# Substitutions in a minibinder against DksA

The target is DksA from Vibrionaceae: MLDIKKVAQLQQNLESEKEEVRSRLEDALIRLTGLETSHVPTAHLIKLCRHESEKLHEDGLRLEKIDAAICAIHTGLFGLCADCEEEIDAHDLEKDAAEPRCSSCREHSLYVHDRPQ

The starting minibinder has 66 residues: SEEREERKKIIRMHIRILEEALEEAKERLEEMEKSGDASPAAIQNVKDEIEFLKDFIKKLEEQLKK

Folding the sequences together gives this model.
């Protein structure tokens, strides 16, 4: 069980990584299109990156996880597994605050195709 | 050149994605206004999203001319 202070620290870490990933994606968008843009909403960056390959696709997936975790904090759902709604182990969240699934559901996903939609 | 044509293909793809997002936002706004349950702030956020998408699409369309 995570206390309020730990959740606040994890939120700060998520916000910091969000900005780093967003910056890389916005720079890549400039290189790909020639259009100098900034402050592109996160949801649109995620959508645009789904159609790219290699590093941009991976950063888009990461941004999606980060954004979902921040949203979960704001809605009081942080730390609950996206699949089964059981609590995610605190140590897993300390390793990766954007982790969306408990260990049981992660093991199940590894045995099947685990590409997110 | 080949690089310029590849850039234009990427831009056209992004315009298509953003046009779909624009239509989805317009549908969401219509549903929010019809239901009457959405707060004024939530409605304004969707209106702001729609204006952003229109402007972004317009800028990308202008980029196709370069």
């Amino acid at each position: 069980m995570l206390d309020i202070k730990k959740v606040a620290q994890l939120q700060q870490n998520l916000e910091s990584e969000k900005e780093e990933v967003r910056s890389r994606l916005e720079d890549a968008l400039i290189r790909l299109t020639g259009l100098e843009t900034s402050h592109v909403p996160t949801a649109h960056l995620i959508k645009l990156c789904r159609h790219e390959s290699e590093k941009l696709h991976e950063d888009g997936l990461r941004l999606e996880k980060i954004d979902a975790a921040i949203c979960a904090i704001h809605t009081g759902l942080f730390g609950l597994c996206a699949d089964c709604e059981e609590e995610i182990d605190a140590h897993d969240l300390e390793k990766d605050a954007a982790e969306p699934r408990c260990s049981s559901c992660r093991e199940h996903s590894l045995y099947v195709h685990d590409r997110p939609q | 050149s080949e690089e310029r044509e590849e850039r234009k293909k990427i831009i056209r793809m992004h315009i298509r994605i953003l046009e779909e997002a624009l239509e989805e936002a317009k549908e969401r706004l219509e549903e929010m206004e019809k239901s009457g349950d959405a707060s004024p702030a939530a409605i304004q956020n969707v209106k702001d999203e729609i204006e952003f998408l229109k402007d972004f699409i317009k800028k990308l369309e202008e980029q196709l001319k370069k």

The target site combines a largely nonpolar helix-and-loop stretch, from Leu29 to Pro41, with a helix bearing His44, Lys47, Leu48, His51 and Glu52. Two binder helices lie against it.

All structures and binding outcomes here come from computational prediction, not measurement. Each round alters the running best, and its substitutions are dropped unless described as kept.

## Arg7Ser and Leu53Val

Binder Arg7 rests on target Thr33, and binder Leu53 on target His44. What does shortening both do?

Predicted affinity falls, and no reliable pose emerges. Shorter side chains may lose reach, but neither substitution is tested alone.

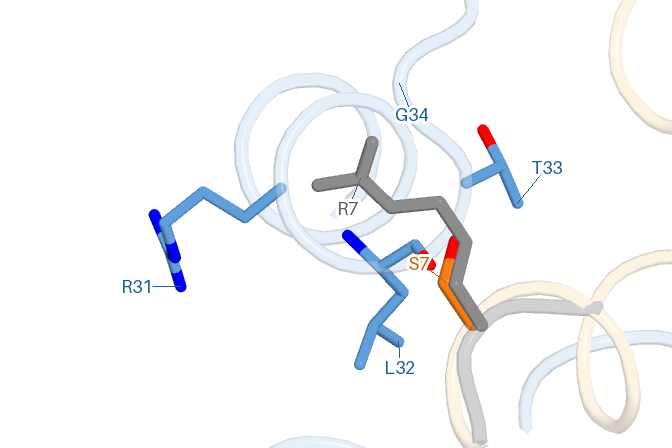
Arg7Ser, overlaid on the earlier pose near target Arg31 to Gly34, with the old side chain gray, the new orange and target residues blue. Here and below, any dashes link polar atoms that lie close in one sampled model; a bond that most other predictions lack is treated as absent in the text.

## Glu24Gln and Phe52Val

Binder Glu24 forms a salt bridge with target Lys47, while binder Phe52 covers target Val40, Pro41 and His44. How do glutamine and valine compare?

They lower predicted affinity and leave the binder's placement uncertain. Losing the charge, the ring or both could be responsible.

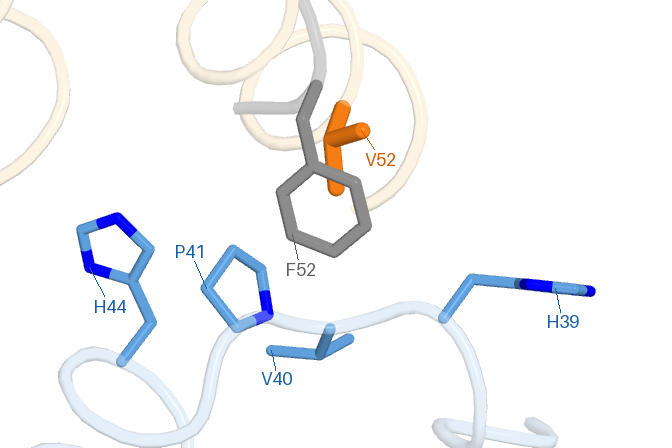
Phe52Val beside target His39, Val40, Pro41 and His44.

## His14Phe and Leu53Ile

Binder His14 touches target Leu48 and hydrogen-bonds to target Glu52; binder Leu53 meets target His44. What follows when both change?

Predicted affinity rises, and both substitutions are kept. Phe14 gives up the hydrogen bond but nestles against target Leu29, Thr33 and Leu48, while Ile53 still meets target His44. A nonpolar ring plausibly suits those leucines, though the pair's effects are not separated.

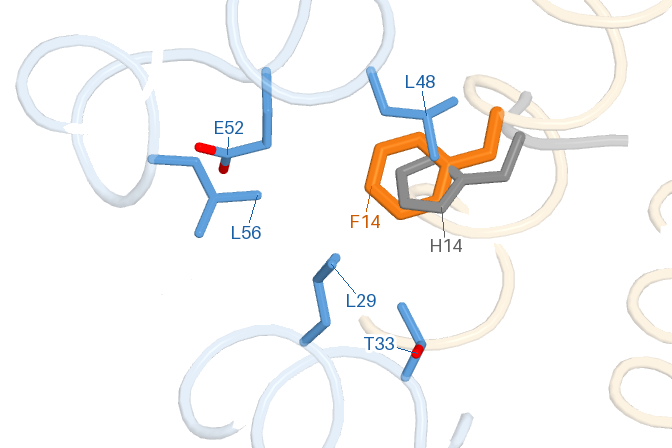
His14Phe among target Leu29, Thr33, Leu48 and Glu52.

## Arg7Met

In the running best, binder Arg7 touches target Thr33 and hydrogen-bonds to the backbone of target Arg31. How does methionine fare?

It raises predicted affinity and is kept. Met7 lies against target Leu32 and Thr33, suggesting that nonpolar packing is worth more here than the hydrogen bond.

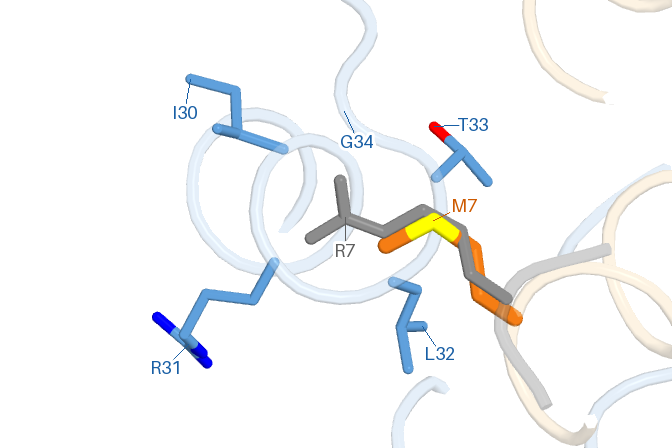
Arg7Met beside target Arg31, Leu32 and Thr33.

## Ile11Met, Glu49Gln and Ile53Val

Binder Ile11 contacts target Thr33, and binder Glu49 and Ile53 both contact target His44. What comes of replacing all three?

Predicted affinity falls sharply. Without a dependable pose, contacts cannot explain the loss.

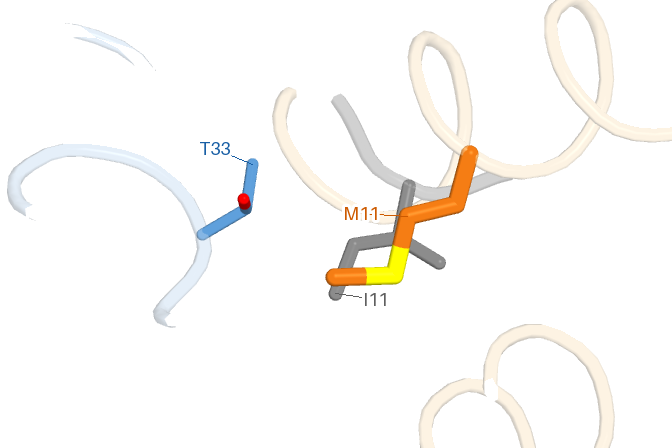
Ile11Met beside target Thr33.

## Phe14Val and Phe52Glu

Binder Phe14 sits against target Leu29, Thr33 and Leu48, and binder Phe52 against target His39, Val40, Pro41 and His44. What happens without these rings?

A steep fall in predicted affinity follows, with no trustworthy pose. Reduced nonpolar packing at either patch is a likely cause.

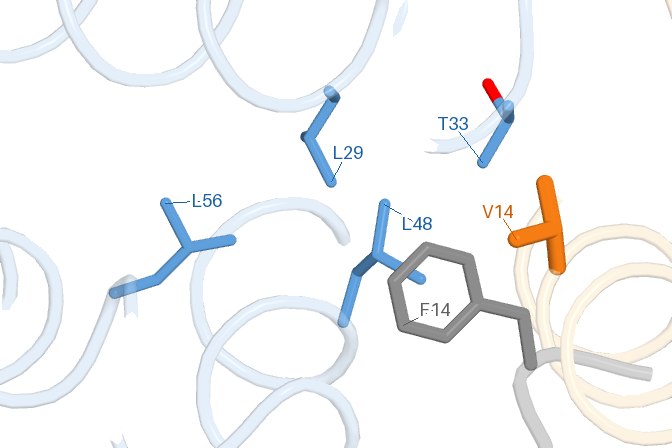
Phe14Val among target Leu29, Thr33 and Leu48.

## Ile53Val

Binder Ile53 leans on target His44. Does removing one carbon matter?

Predicted affinity is about the same, so Ile53 stays. Valine still reaches target His44, suggesting that this substitution alone does not explain the earlier losses involving it.

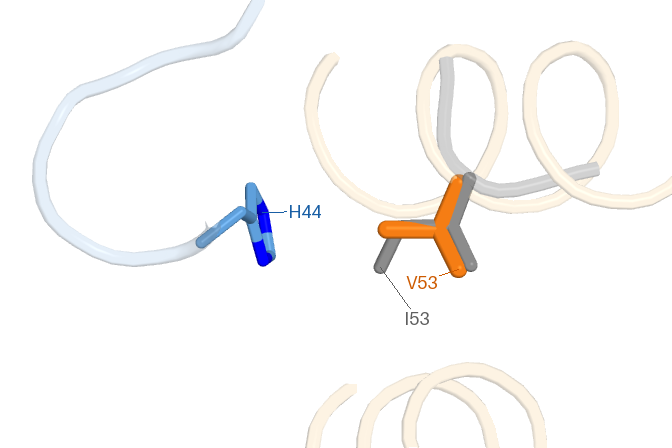
Ile53Val beside target His44.

## Met13Lys, Ile17Met and Asn45Asp

Binder Met13 touches target His51 and Glu52, and binder Ile17 touches target Lys47, Leu48 and His51. Binder Asn45 has no lasting target contact. How does this trio fare?

Predicted affinity falls. Lys13 only grazes target Glu52 and Ser53, Met17 retains just target His51, and Asp45 finds no steady partner. Looser packing may contribute, but the responsible substitution is unclear.

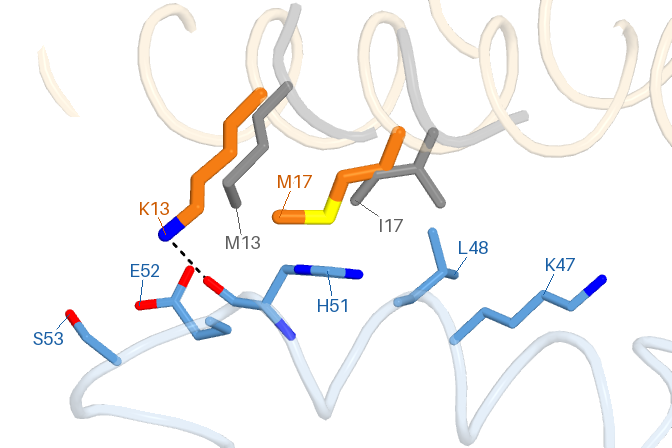
Ile17Met and Met13Lys near target Lys47, Leu48, His51 and Glu52.

## Phe14Leu

Binder Phe14 spans target Leu29, Thr33 and Leu48. What does another nonpolar residue do there?

With leucine, predicted affinity falls. The binder shifts, and Leu14 merely brushes target Leu48. Nonpolar character alone seems insufficient without the ring's size and shape.

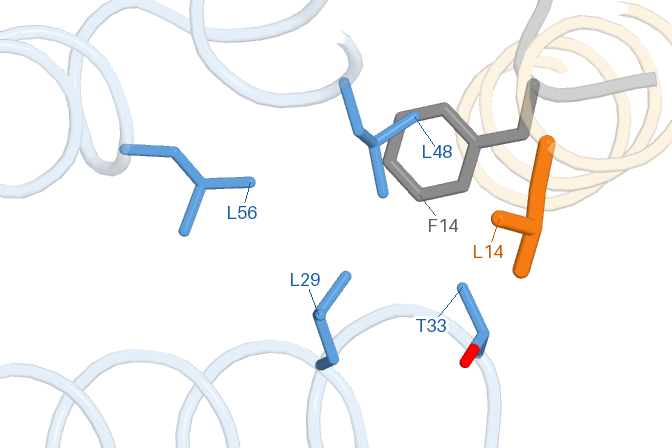
Phe14Leu among target Leu29, Thr33 and Leu48.

## Met13Lys, Ile17Met and Phe52Trp

Binder Met13 and Ile17 together cover target Lys47, Leu48, His51 and Glu52, while binder Phe52 meets target His39 to Pro41 and His44. What does this combination bring?

Predicted affinity rises greatly, and all three are kept. Lys13 forms a salt bridge with target Glu52, Met17 contacts target Lys47 and Leu48, and Trp52 covers target Val40, Pro41 and His44. Binder Glu49 gains a hydrogen bond to target His44.

The first two substitutions also appear in the losing round with Asn45Asp. The difference may therefore lie in tryptophan's broader ring, the absence of binder Asp45, or both.

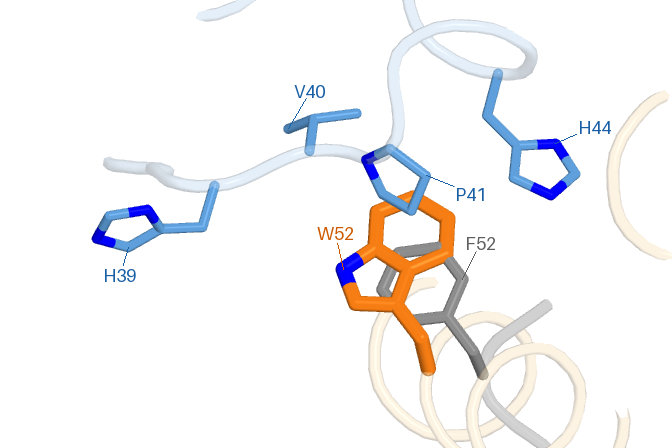
Phe52Trp beside target His39, Val40, Pro41 and His44.

## Leu60Thr

Binder Leu60 lies against target Thr33 and Leu35. How does a smaller, more polar residue compare?

Predicted affinity drops steeply. Thr60 holds only target Leu35, and binder Glu49 loses its hydrogen bond to target His44. Leucine's nonpolar bulk probably helps seat the second helix.

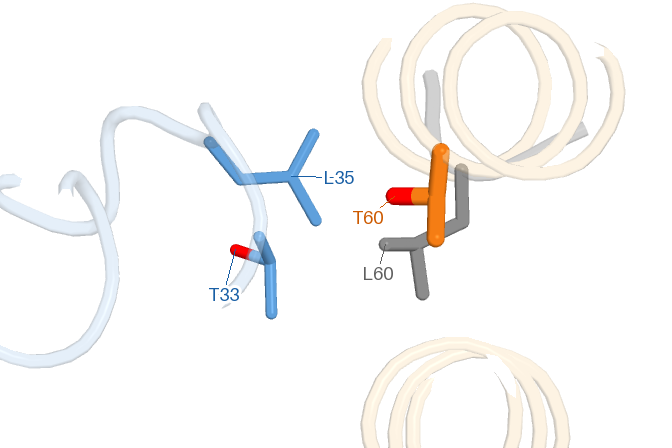
Leu60Thr beside target Thr33 and Leu35.

## Glu2Asn, Glu31Arg and Lys59Ala

Binder Glu2 and Glu31 make no consistent target contact, whereas binder Lys59 touches target Leu35. Do these charges matter?

Predicted affinity hardly moves, and the running best stands. Ala59 still touches target Leu35, so lysine's length and charge appear dispensable.

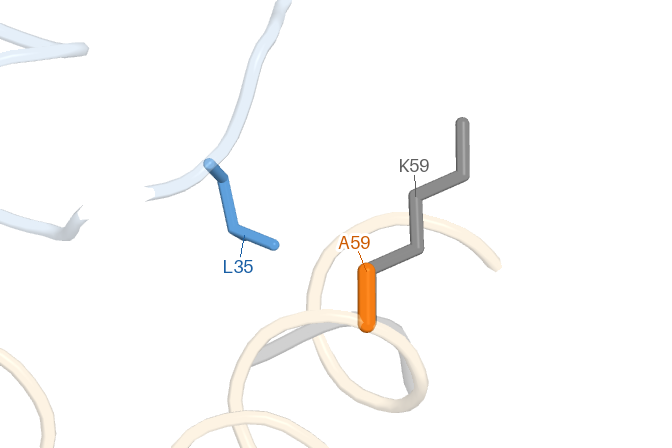
Lys59Ala beside target Leu35.

## Trp52Tyr and Gln63His

Binder Trp52 covers target Val40, Pro41 and His44, and binder Gln63 hydrogen-bonds to the target backbone at Thr33 and Gly34. What do tyrosine and histidine change?

The fall in predicted affinity is large. Tyr52 retains only target Pro41. His63 touches target Gly34 and Leu35 but hydrogen-bonds only to target Thr33. Reduced ring coverage or the lost bond could be to blame.

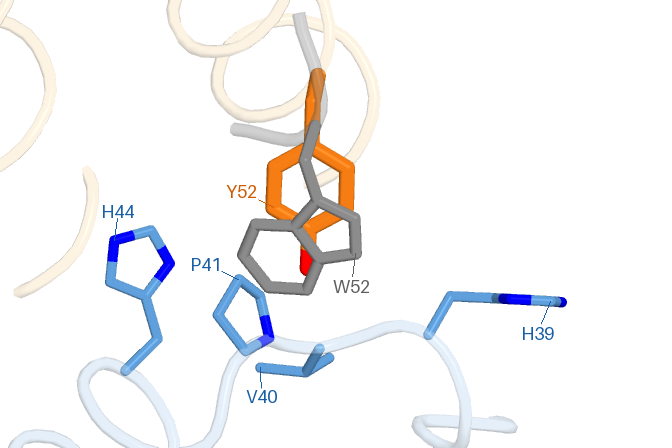
Trp52Tyr beside target His39, Val40, Pro41 and His44.

## Lys13Ile, Met17Gly and Glu49Asp

Binder Lys13 pairs with target Glu52, binder Met17 contacts target Lys47 and Leu48, and binder Glu49 hydrogen-bonds to target His44. Where do these replacements lead?

Predicted affinity falls a long way. Ile13 touches target His51 and Glu52 without a salt bridge, Gly17 scarcely reaches the target, and Asp49 meets target His44 without a hydrogen bond. Any of these could matter, and glycine may also destabilize the helix.

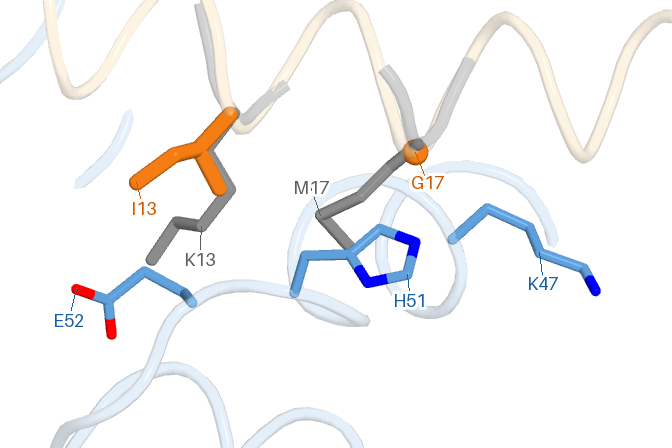
Lys13Ile and Met17Gly near target Lys47, His51 and Glu52, with the old binder overlaid on the new pose.

## Lys13Tyr, Phe14Tyr and Glu49Met

Binder Lys13 and Glu49 make polar links to target Glu52 and His44, respectively. Binder Phe14 touches target Leu29, Thr33, Leu48 and Glu52. What results from changing them together?

Predicted affinity plunges, and the pose is unresolved. Lost polar links or a hydroxyl buried among leucines might explain it.

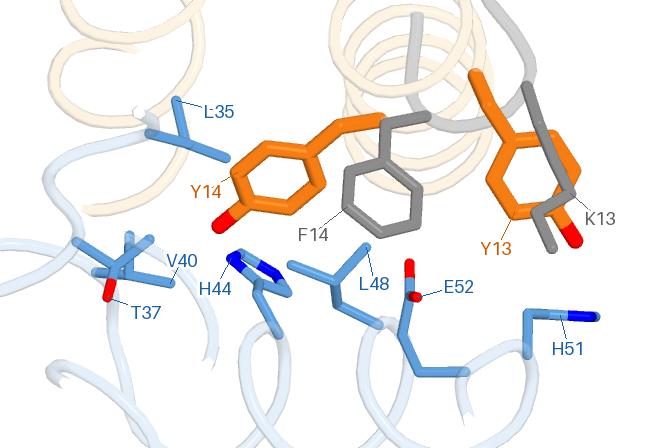
Phe14Tyr and Lys13Tyr with target Leu35, His44, Leu48, His51 and Glu52.

## Asp55Ser

Binder Asp55 has no regular partner on the target. Does serine make a difference?

Predicted affinity stays roughly level, so Asp55 remains. Ser55 also lacks a steady contact, which probably explains the tolerance.

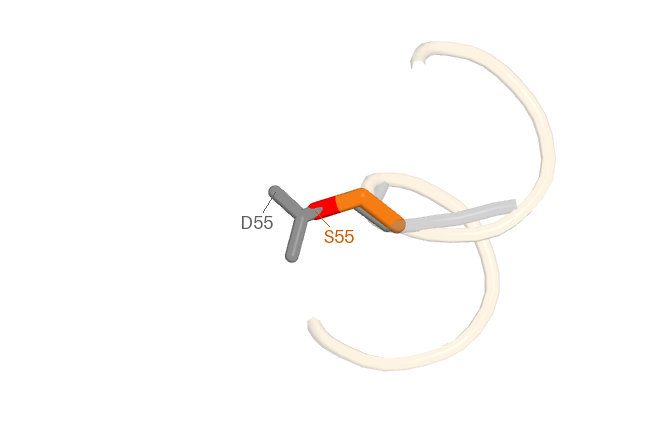
Asp55Ser, with no target residue close enough to draw.

## The final design and what this target wants

The overall best carries Arg7Met, Met13Lys, His14Phe, Ile17Met, Phe52Trp and Leu53Ile. Its interface is confidently modelled, and its predicted affinity is far above the starting design's.

Its sequence is: SEEREEMKKIIRKFIRMLEEALEEAKERLEEMEKSGDASPAAIQNVKDEIEWIKDFIKKLEEQLKK

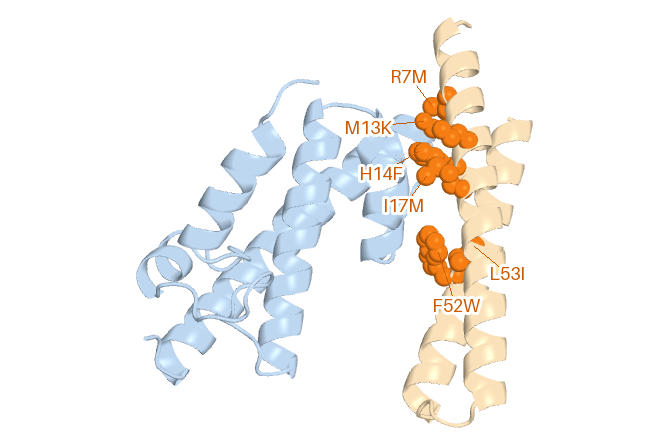
The final complex, with the target pale blue, the binder pale orange and side chains that differ from the start as orange spheres.

The predictions favor substantial nonpolar side chains on both binder helices. Single substitutions support binder Met7 against target Leu32 and Thr33, binder Phe14 between target Leu29 and Leu48, and binder Leu60 against target Thr33 and Leu35.

Combined substitutions suggest, less firmly, a broad ring at binder position 52 over target Val40, Pro41 and His44, and methionine at binder position 17 against target Lys47 and Leu48. They also favor polar links from binder Lys13, Glu49 and Gln63 to target Glu52, His44 and the Thr33–Gly34 backbone, respectively.

Binder position 53 accepts isoleucine or valine, and positions 2, 31, 55 and 59 tolerate the changes tried. The predictions argue against smaller side chains at binder positions 14 and 60 and, more tentatively, against shrinking position 52 or placing glycine at 17.